# Reading the interface between a minibinder and a DjlA domain protein

The target is a co-chaperone DjlA N-terminal domain-containing protein from Cytophagales.

Target sequence: MQELTLEERDIYRAIGELAYVIATVDNVLSKSEKVVFTEAVKEDLGRNSWLALDRFEQLENEQIDHNLDATYNRVLFVIRKNKDVLTEDHIEKFISVLEKVAGVSGVSEEELAIINQFQVDVKRIYKQNNS

Starting minibinder: SEEEEEEHIEAFDKAMTIVSNILRLYPKDPEVRKLNYKLFNVASALSIKSLDKFAKIFKKIAKKAKKMTKEEIISVLKKVLKEIEKVAEEEAKQ

Here is the predicted structure of the unmutated complex.
């Protein structure tokens, strides 16, 4: 079993944080919504999903007041810091999981805007690093 | 403009990399994580000039961080956070 680098682990944790904050932007998740959220994360992130889910559990336990814009900026910072390990496969999985988790809590204009901006920003990071 | 946006991102990343290296000493501590969230939130609103100023302050703290307790690091960074909040408020009025 190949272990992830520290850099790749950081990226998966960051996506878990963003996914959680997007899913909870309007409301806390119900018990059933948490199951759907967890299953979506496992489905798209596969064997590396445990890093994102660990982050989800950490955030719930800490009860930190989350600001979506601040979370977004922090997540993009982590991705930029670790851009050398970022792949097209990561980008596809991350966008997919964010879209699925937005559907769990009901899709809002704010969630759609953040996901669209994430797609633009992460592809820009990838392109600049690989051109 | 796109160039100004990229320059702001570079200034933000420079300052936050130093903060991240300090706080990585205590990666799972809830108080440290709360401080990290607050620092990122207020710093994103700062001008490039202010980001560069606070990066220098964070660098001085980083040099001493290994000789400081967790509580001392939290205390000094909370003081810096209050200064950043003041500057961000003043810049928002302009």
């Amino acid at each position: 079993m190949q272990e992830l680098t520290l850099e790749e682990r950081d990226i998966y944790r960051a996506i878990g944080e963003l996914a959680y904050v997007i899913a909870t932007v309007d409301n806390v998740l119900s018990k059933s919504e948490k199951v759907v959220f967890t299953e979506a994360v496992k489905e798209d992130l596969g064997r590396n999903s445990w890093l994102a889910l660990d982050r989800f559990e950490q955030l719930e336990n800490e009860q930190i007041d989350h600001n979506l814009d601040a979370t977004y900026n922090r997540v993009l910072f982590v991705i930029r810091k670790n851009k050398d390990v970022l792949t097209e496969d990561h980008i596809e999985k991350f966008i997919s999981v964010l879209e699925k988790v937005a559907g769990v809590s009901g899709v809002s204009e704010e969630e759609l805007a953040i996901i669209n901006q994430f797609q633009v920003d992460v592809k820009r990071i990838y392109k600049q690093n690989n051109s | 403009s796109e160039e100004e946006e990229e320059e702001h991102i570079e200034a933000f990343d420079k300052a936050m990399t130093i903060v991240s290296n300090i706080l990585r000493l205590y990666p799972k501590d809830p108080e440290v994580r709360k401080l990290n969230y607050k620092l990122f939130n207020v710093a994103s609103a700062l001008s490039i000039k202010s980001l560069d100023k606070f990066a220098k302050i964070f660098k001085k703290i980083a040099k001493k961080a290994k000789k400081m307790t967790k509580e001392e690091i939290i205390s000094v960074l909370k003081k810096v956070l209050k200064e950043i909040e003041k500057v961000a408020e003043e810049e928002a009025k302009q």

All structures and binding outcomes here were computed, not measured.

## The two helices facing the target

The first design made the substitution N21->Q in binder helix 1, where the asparagine only grazed target K81. Carrying it, the binder was predicted to be much weaker than the starting design, which remained the baseline. The variant could not be placed on the target with confidence. Glutamine is just one methylene longer, and the old contact did not explain so large an effect.

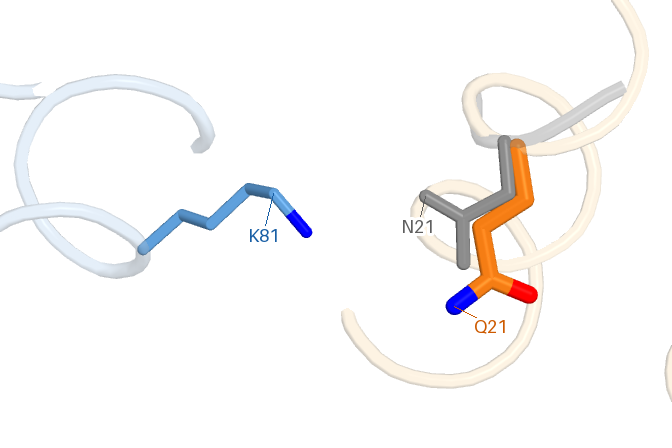
N21->Q beside target K81, with the old side chain in gray, the new one in orange and the target's residues in blue. Only one of the repeated predictions is pictured each time, with dashes for its possible hydrogen bonds; the description keeps to bonds found in a majority of the models.

Y37->R replaced a helix 2 tyrosine that lay against target L59, I64, H66 and R74. The thing to know about this substitution is that it greatly weakened the modelled interaction. No reliable pose emerged. Arginine probably suited the leucine and isoleucine less well than a ring did, and it would have brought positive charge near target R74.

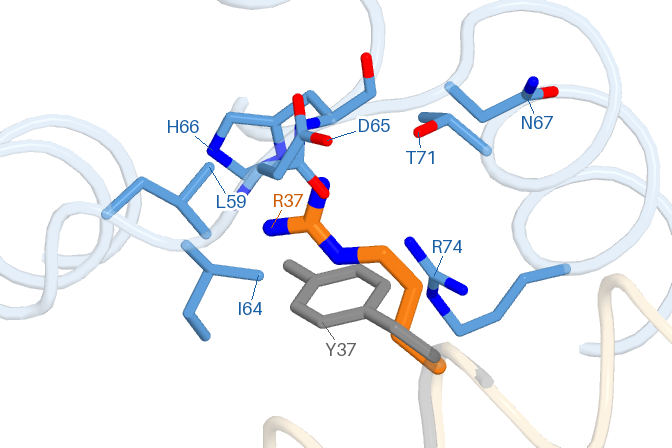
Y37->R among target residues including L59, I64, H66 and R74.

Next came F40->Q, one turn along, where the phenylalanine rested on target R74 and F77. The predicted verdict was a severely impaired binder, with no dependable placement. A phenyl ring can cover both another ring and the aliphatic stem of an arginine, which a polar amide would presumably do poorly.

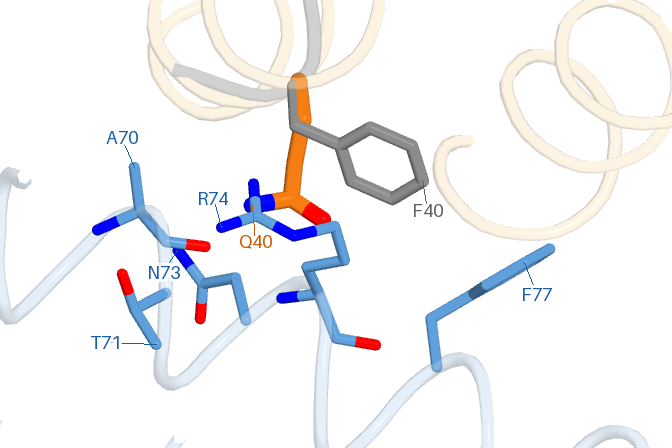
F40->Q with target A70, T71, N73, R74 and F77.

F40->I offered the same target pair a branched hydrophobic side chain. This variant was expected to lose affinity, though less drastically than the glutamine version. Its pose was also uncertain. Hydrophobicity alone seemed insufficient without the ring's size or flat shape.

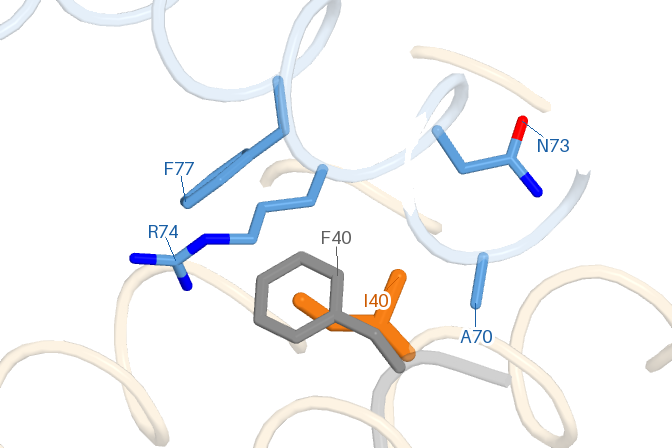
F40->I with target A70, N73, R74 and F77.

D13->I removed a helix 1 aspartate that touched target F77 and formed a salt bridge with R80. The probable effect on binding was a large impairment. No convincing complex formed in the prediction, suggesting that extra hydrophobic surface could not replace the charge pair.

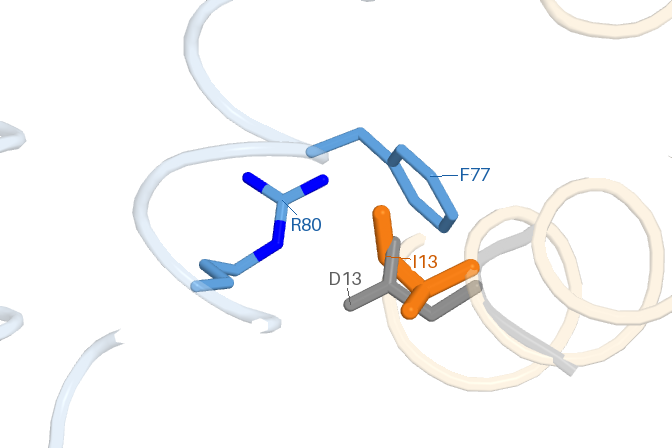
D13->I beside target F77 and R80.

I9->E put an acid where the binder's isoleucine had leaned on target R80. For this variant, the computed strength of binding shrank, and the pose was unresolved. Although glutamate could in principle pair with arginine, nonpolar contact with its stem may have mattered more.

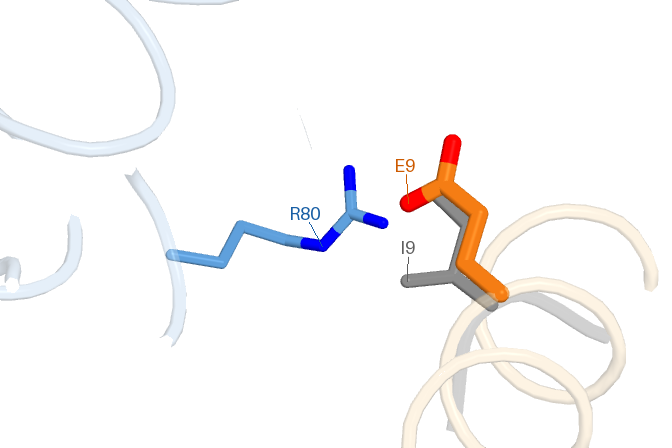
I9->E beside target R80.

F12->Q changed a helix 1 ring that made only glancing contact with target N73, F77 and R80. With this substitution, the binder was predicted to be far stronger, and it became the new baseline.

Q12 itself held no steady contact with the target. Elsewhere, binder T17 and S20 settled against target K81 and binder N21 hydrogen-bonded to it, while binder N41 left target A70. Removing a bulky, little-used ring may have let the helices seat differently. Subsequent designs all carried Q12.

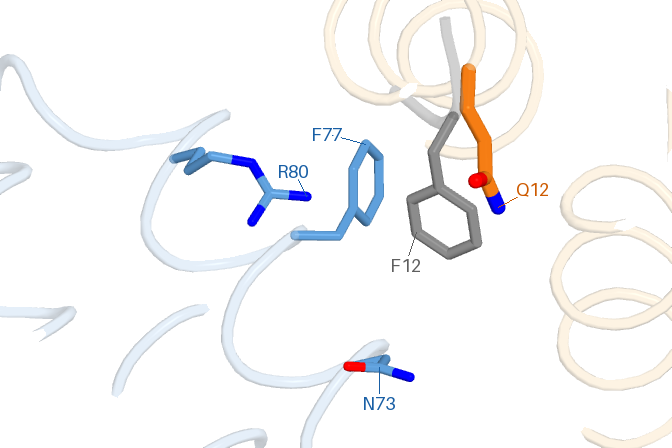
F12->Q with target N73, F77 and R80.

On this baseline, D13->L replaced the aspartate that still met target F77 and paired with R80. The main finding was a sharply weaker predicted interaction, without a trustworthy pose. Leucine and isoleucine differ in branching but fared alike, which pointed to the missing carboxylate as the cause.

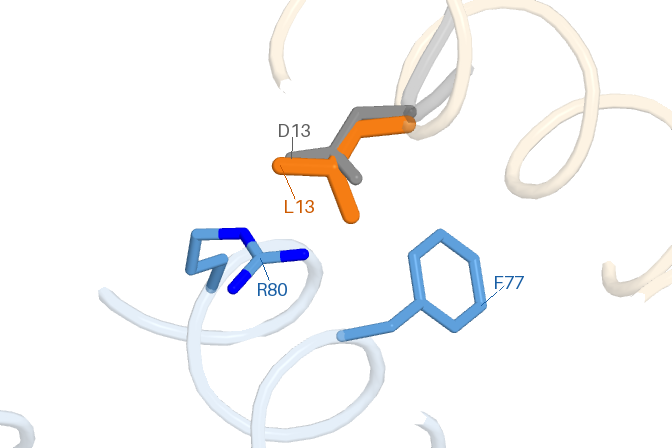
D13->L beside target F77 and R80.

I9->K placed a lysine at the binder position that touched target R80. The computed verdict was a much poorer binder, whose position on the target could not be settled. Charge repulsion may have contributed, but glutamate had also been unfavorable here, so the common cause was plausibly the loss of isoleucine's nonpolar packing.

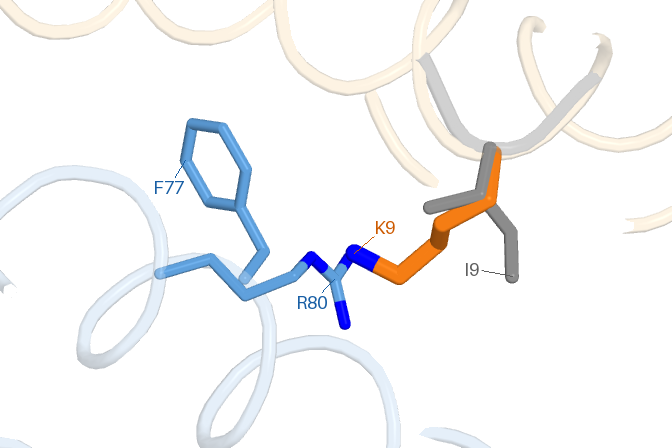
I9->K beside target F77 and R80.

F40->L altered the binder ring that now lay across target N73, R74 and F77. The variant was expected to give up much of its affinity. Leucine still reached R74 and F77 but missed N73, and binder P27 lost its contact with target R13. A smaller side chain here may have shifted the fit well beyond its own neighborhood.

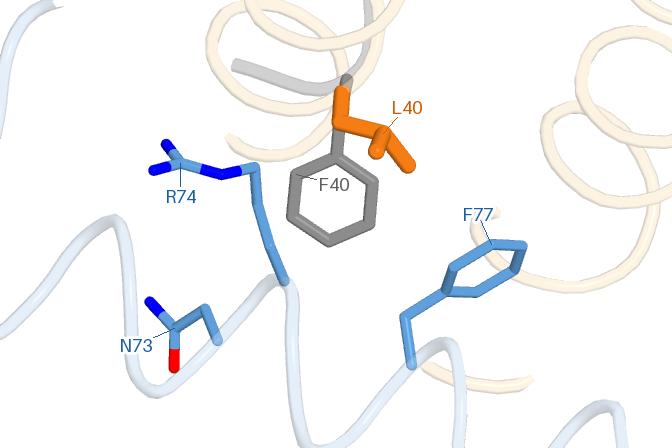
F40->L with target N73, R74 and F77.

Y37->R was then tried on the Q12 baseline, where the tyrosine sat against target E17, I64 and R74 and hydrogen-bonded to E17. The forecast was again a severe impairment, and no credible pose was found. Even with an acid nearby, arginine apparently could not stand in for a ring bearing a hydroxyl.

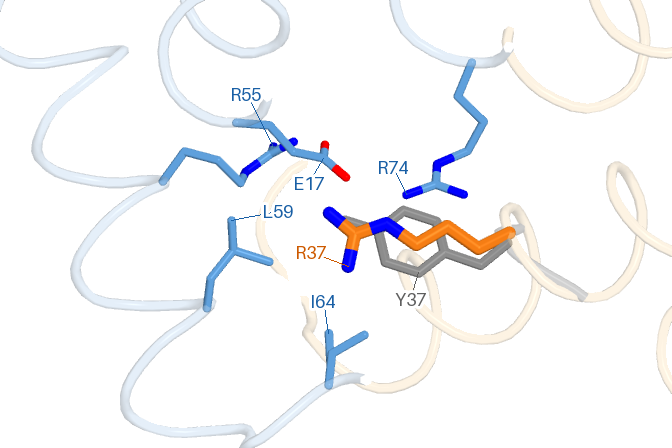
Y37->R with target E17, R55, L59, I64 and R74.

## The connecting loop and its flanking helices

P27->R changed a proline in the loop between the binder's helices, where it rested on target R13. For this variant, predicted binding strength fell steeply. The binder adopted a different pose, with R27 forming a salt bridge to target D65. Lost loop rigidity or repulsion from target R13 may have disfavored the earlier arrangement; a new salt bridge need not mean a better complex.

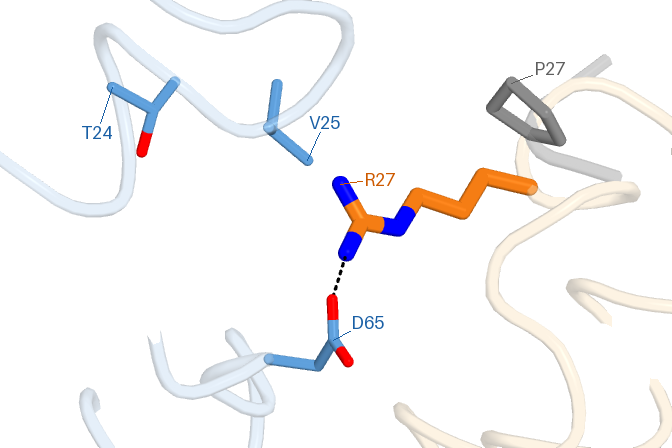
P27->R with target T24, V25 and D65.

N41->D added a negative charge to helix 2, where the asparagine only brushed target A70 and R74. Carrying it, the binder was predicted to be about as strong as the baseline, so the substitution was not kept. D41 did form a salt bridge with target R74. The cost of stripping water from the charges may have offset their attraction.

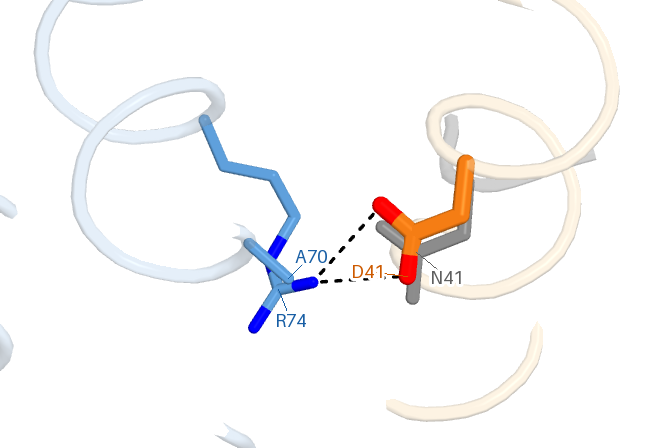
N41->D beside target A70 and R74.

T17->E replaced a helix 1 threonine that nestled against target K81. What mattered was that it greatly weakened the computed interaction. The glutamate lay on target F77 instead of pairing with the lysine. Binder S20 and N21 also lost K81, and binder R24 left target L6.

Contacts appeared from binder E6, R33 and N41 to target Q128, E62 and A70, respectively, but evidently did not compensate. The longer, charged side chain probably disturbed the seating that had come with Q12.

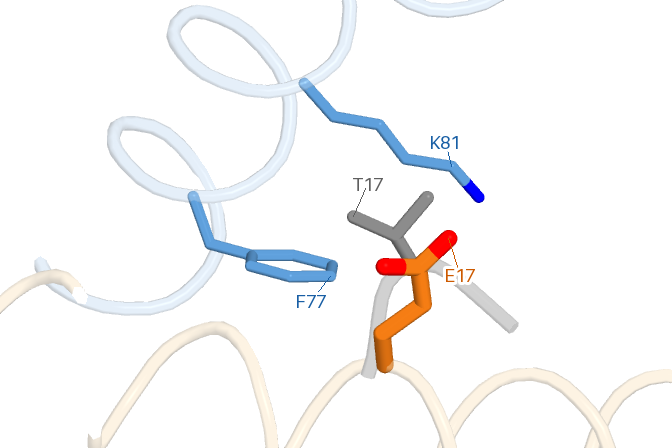
T17->E beside target F77 and K81.

P27->A put a small, neutral residue in place of the loop proline on target R13. The modelled verdict was a greatly impaired binder. Alanine made no lasting target contact, and binder T17, S20 and N21 all lost target K81. Since alanine and arginine both fared badly, proline's ring and its constraint on the backbone seemed a better explanation than charge alone.

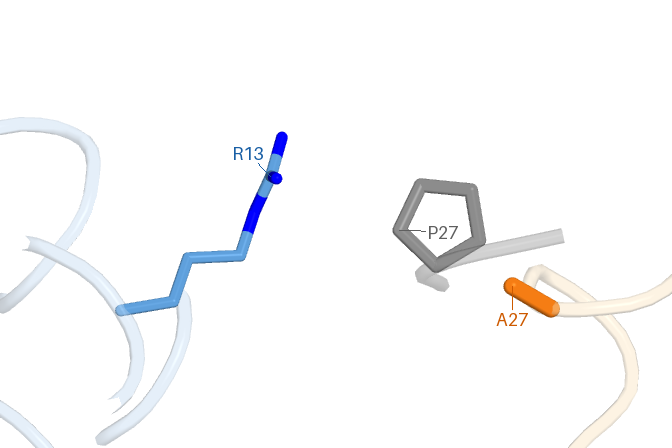
P27->A beside target R13.

F40->M set a flexible hydrophobic chain where the binder's ring met target N73, R74 and F77. This variant was expected to lose a great deal of affinity. Like leucine, methionine kept R74 and F77 but not N73, and binder P27 parted from target R13, although binder K34 gained a contact with target I64. Taken together, the replacements at position 40 suggested a need for a broad, rigid aromatic face.

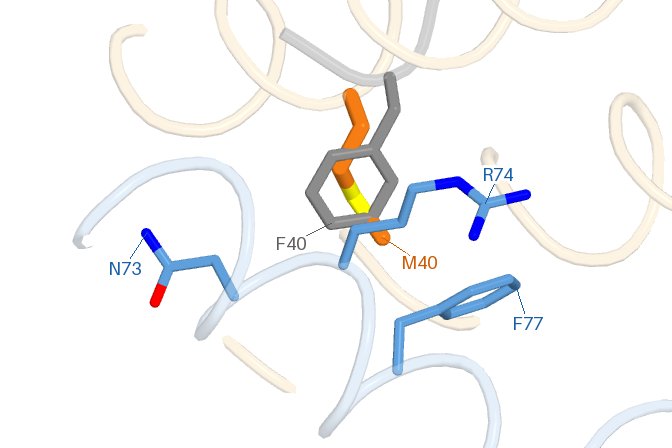
F40->M with target N73, R74 and F77.

K28->R exchanged one positive loop residue for another, where the lysine scarcely reached target D54 and Q58. The predicted effect on binding was an improvement, and this design became the baseline. R28 formed a salt bridge with target D54, and the backbone of binder P27 gained a hydrogen bond to target R55, while binder R33 lost its hydrogen bond to target Q58. Arginine's longer reach and broad guanidinium group probably helped anchor the loop.

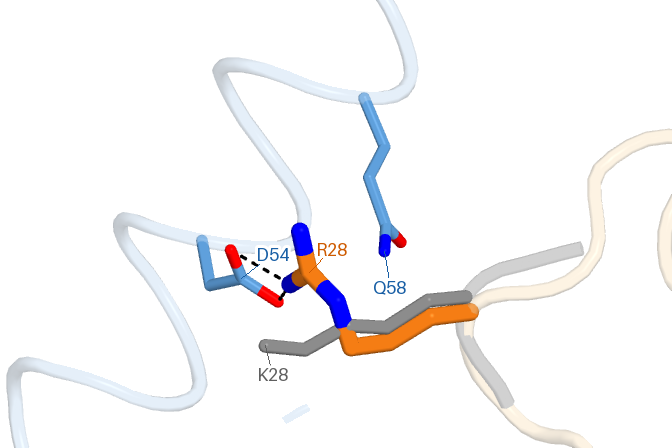
K28->R beside target D54 and Q58.

With Q12 and R28 in place, M16->F changed a helix 1 methionine that lay against target F77. For this variant, the predicted strength of binding declined, and methionine was retained. Phenylalanine touched the same target residue, so the contacts did not explain the difference. A flexible chain may simply have fitted better.

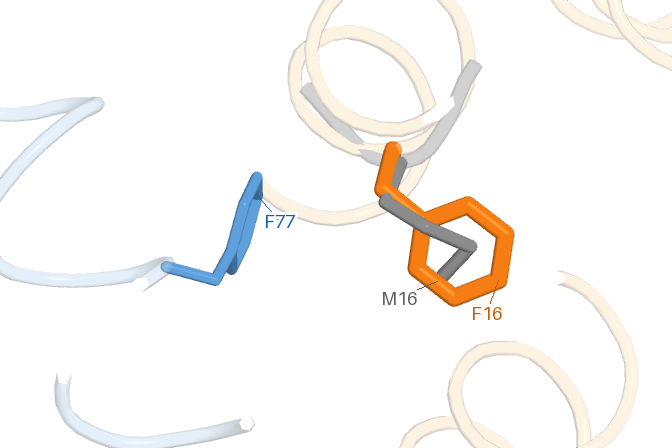
M16->F beside target F77.

## The whole interface

The best design combined F12->Q/K28->R and was predicted to bind far better than the start, with a confidently modelled interface.

Final sequence: SEEEEEEHIEAQDKAMTIVSNILRLYPRDPEVRKLNYKLFNVASALSIKSLDKFAKIFKKIAKKAKKMTKEEIISVLKKVLKEIEKVAEEEAKQ

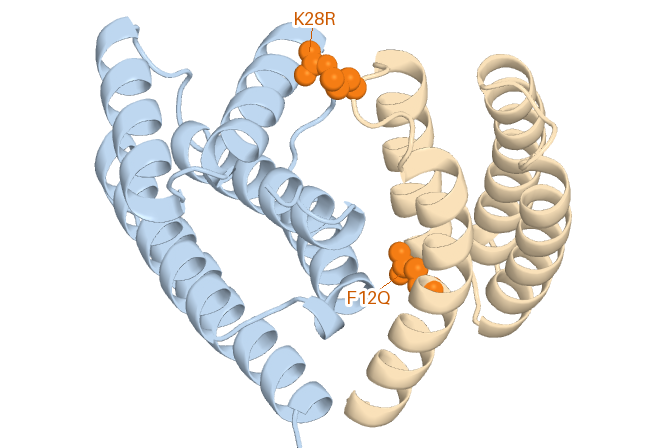
The final complex, with the target in pale blue, the binder in pale orange and the side chains from F12->Q/K28->R as orange spheres.

Around target R74, F77 and R80, the predictions favored well-fitted nonpolar side chains beside a charge pair: isoleucine at binder position 9, methionine at 16, phenylalanine at 40 and aspartate at 13 to meet R80. Tyrosine at binder position 37 supplied both packing and a hydrogen bond to target E17. Glutamine was preferred to phenylalanine at position 12, apparently because it let the binder's small polar T17, S20 and N21 gather around target K81.

In the binder's loop, the predictions favored proline at 27 against target R13 and arginine at 28 opposite target D54. Binder R24 and R33 also formed salt bridges, with target D10 and E62, though neither was varied.

The predictions argued against replacing the rings at binder positions 27, 37 and 40, removing the acid at 13, charging position 9, or enlarging the side chains at 16, 17 and 21. An added salt bridge was not enough by itself: the favored substitutions were those that seemed to help neighboring residues engage the target as well.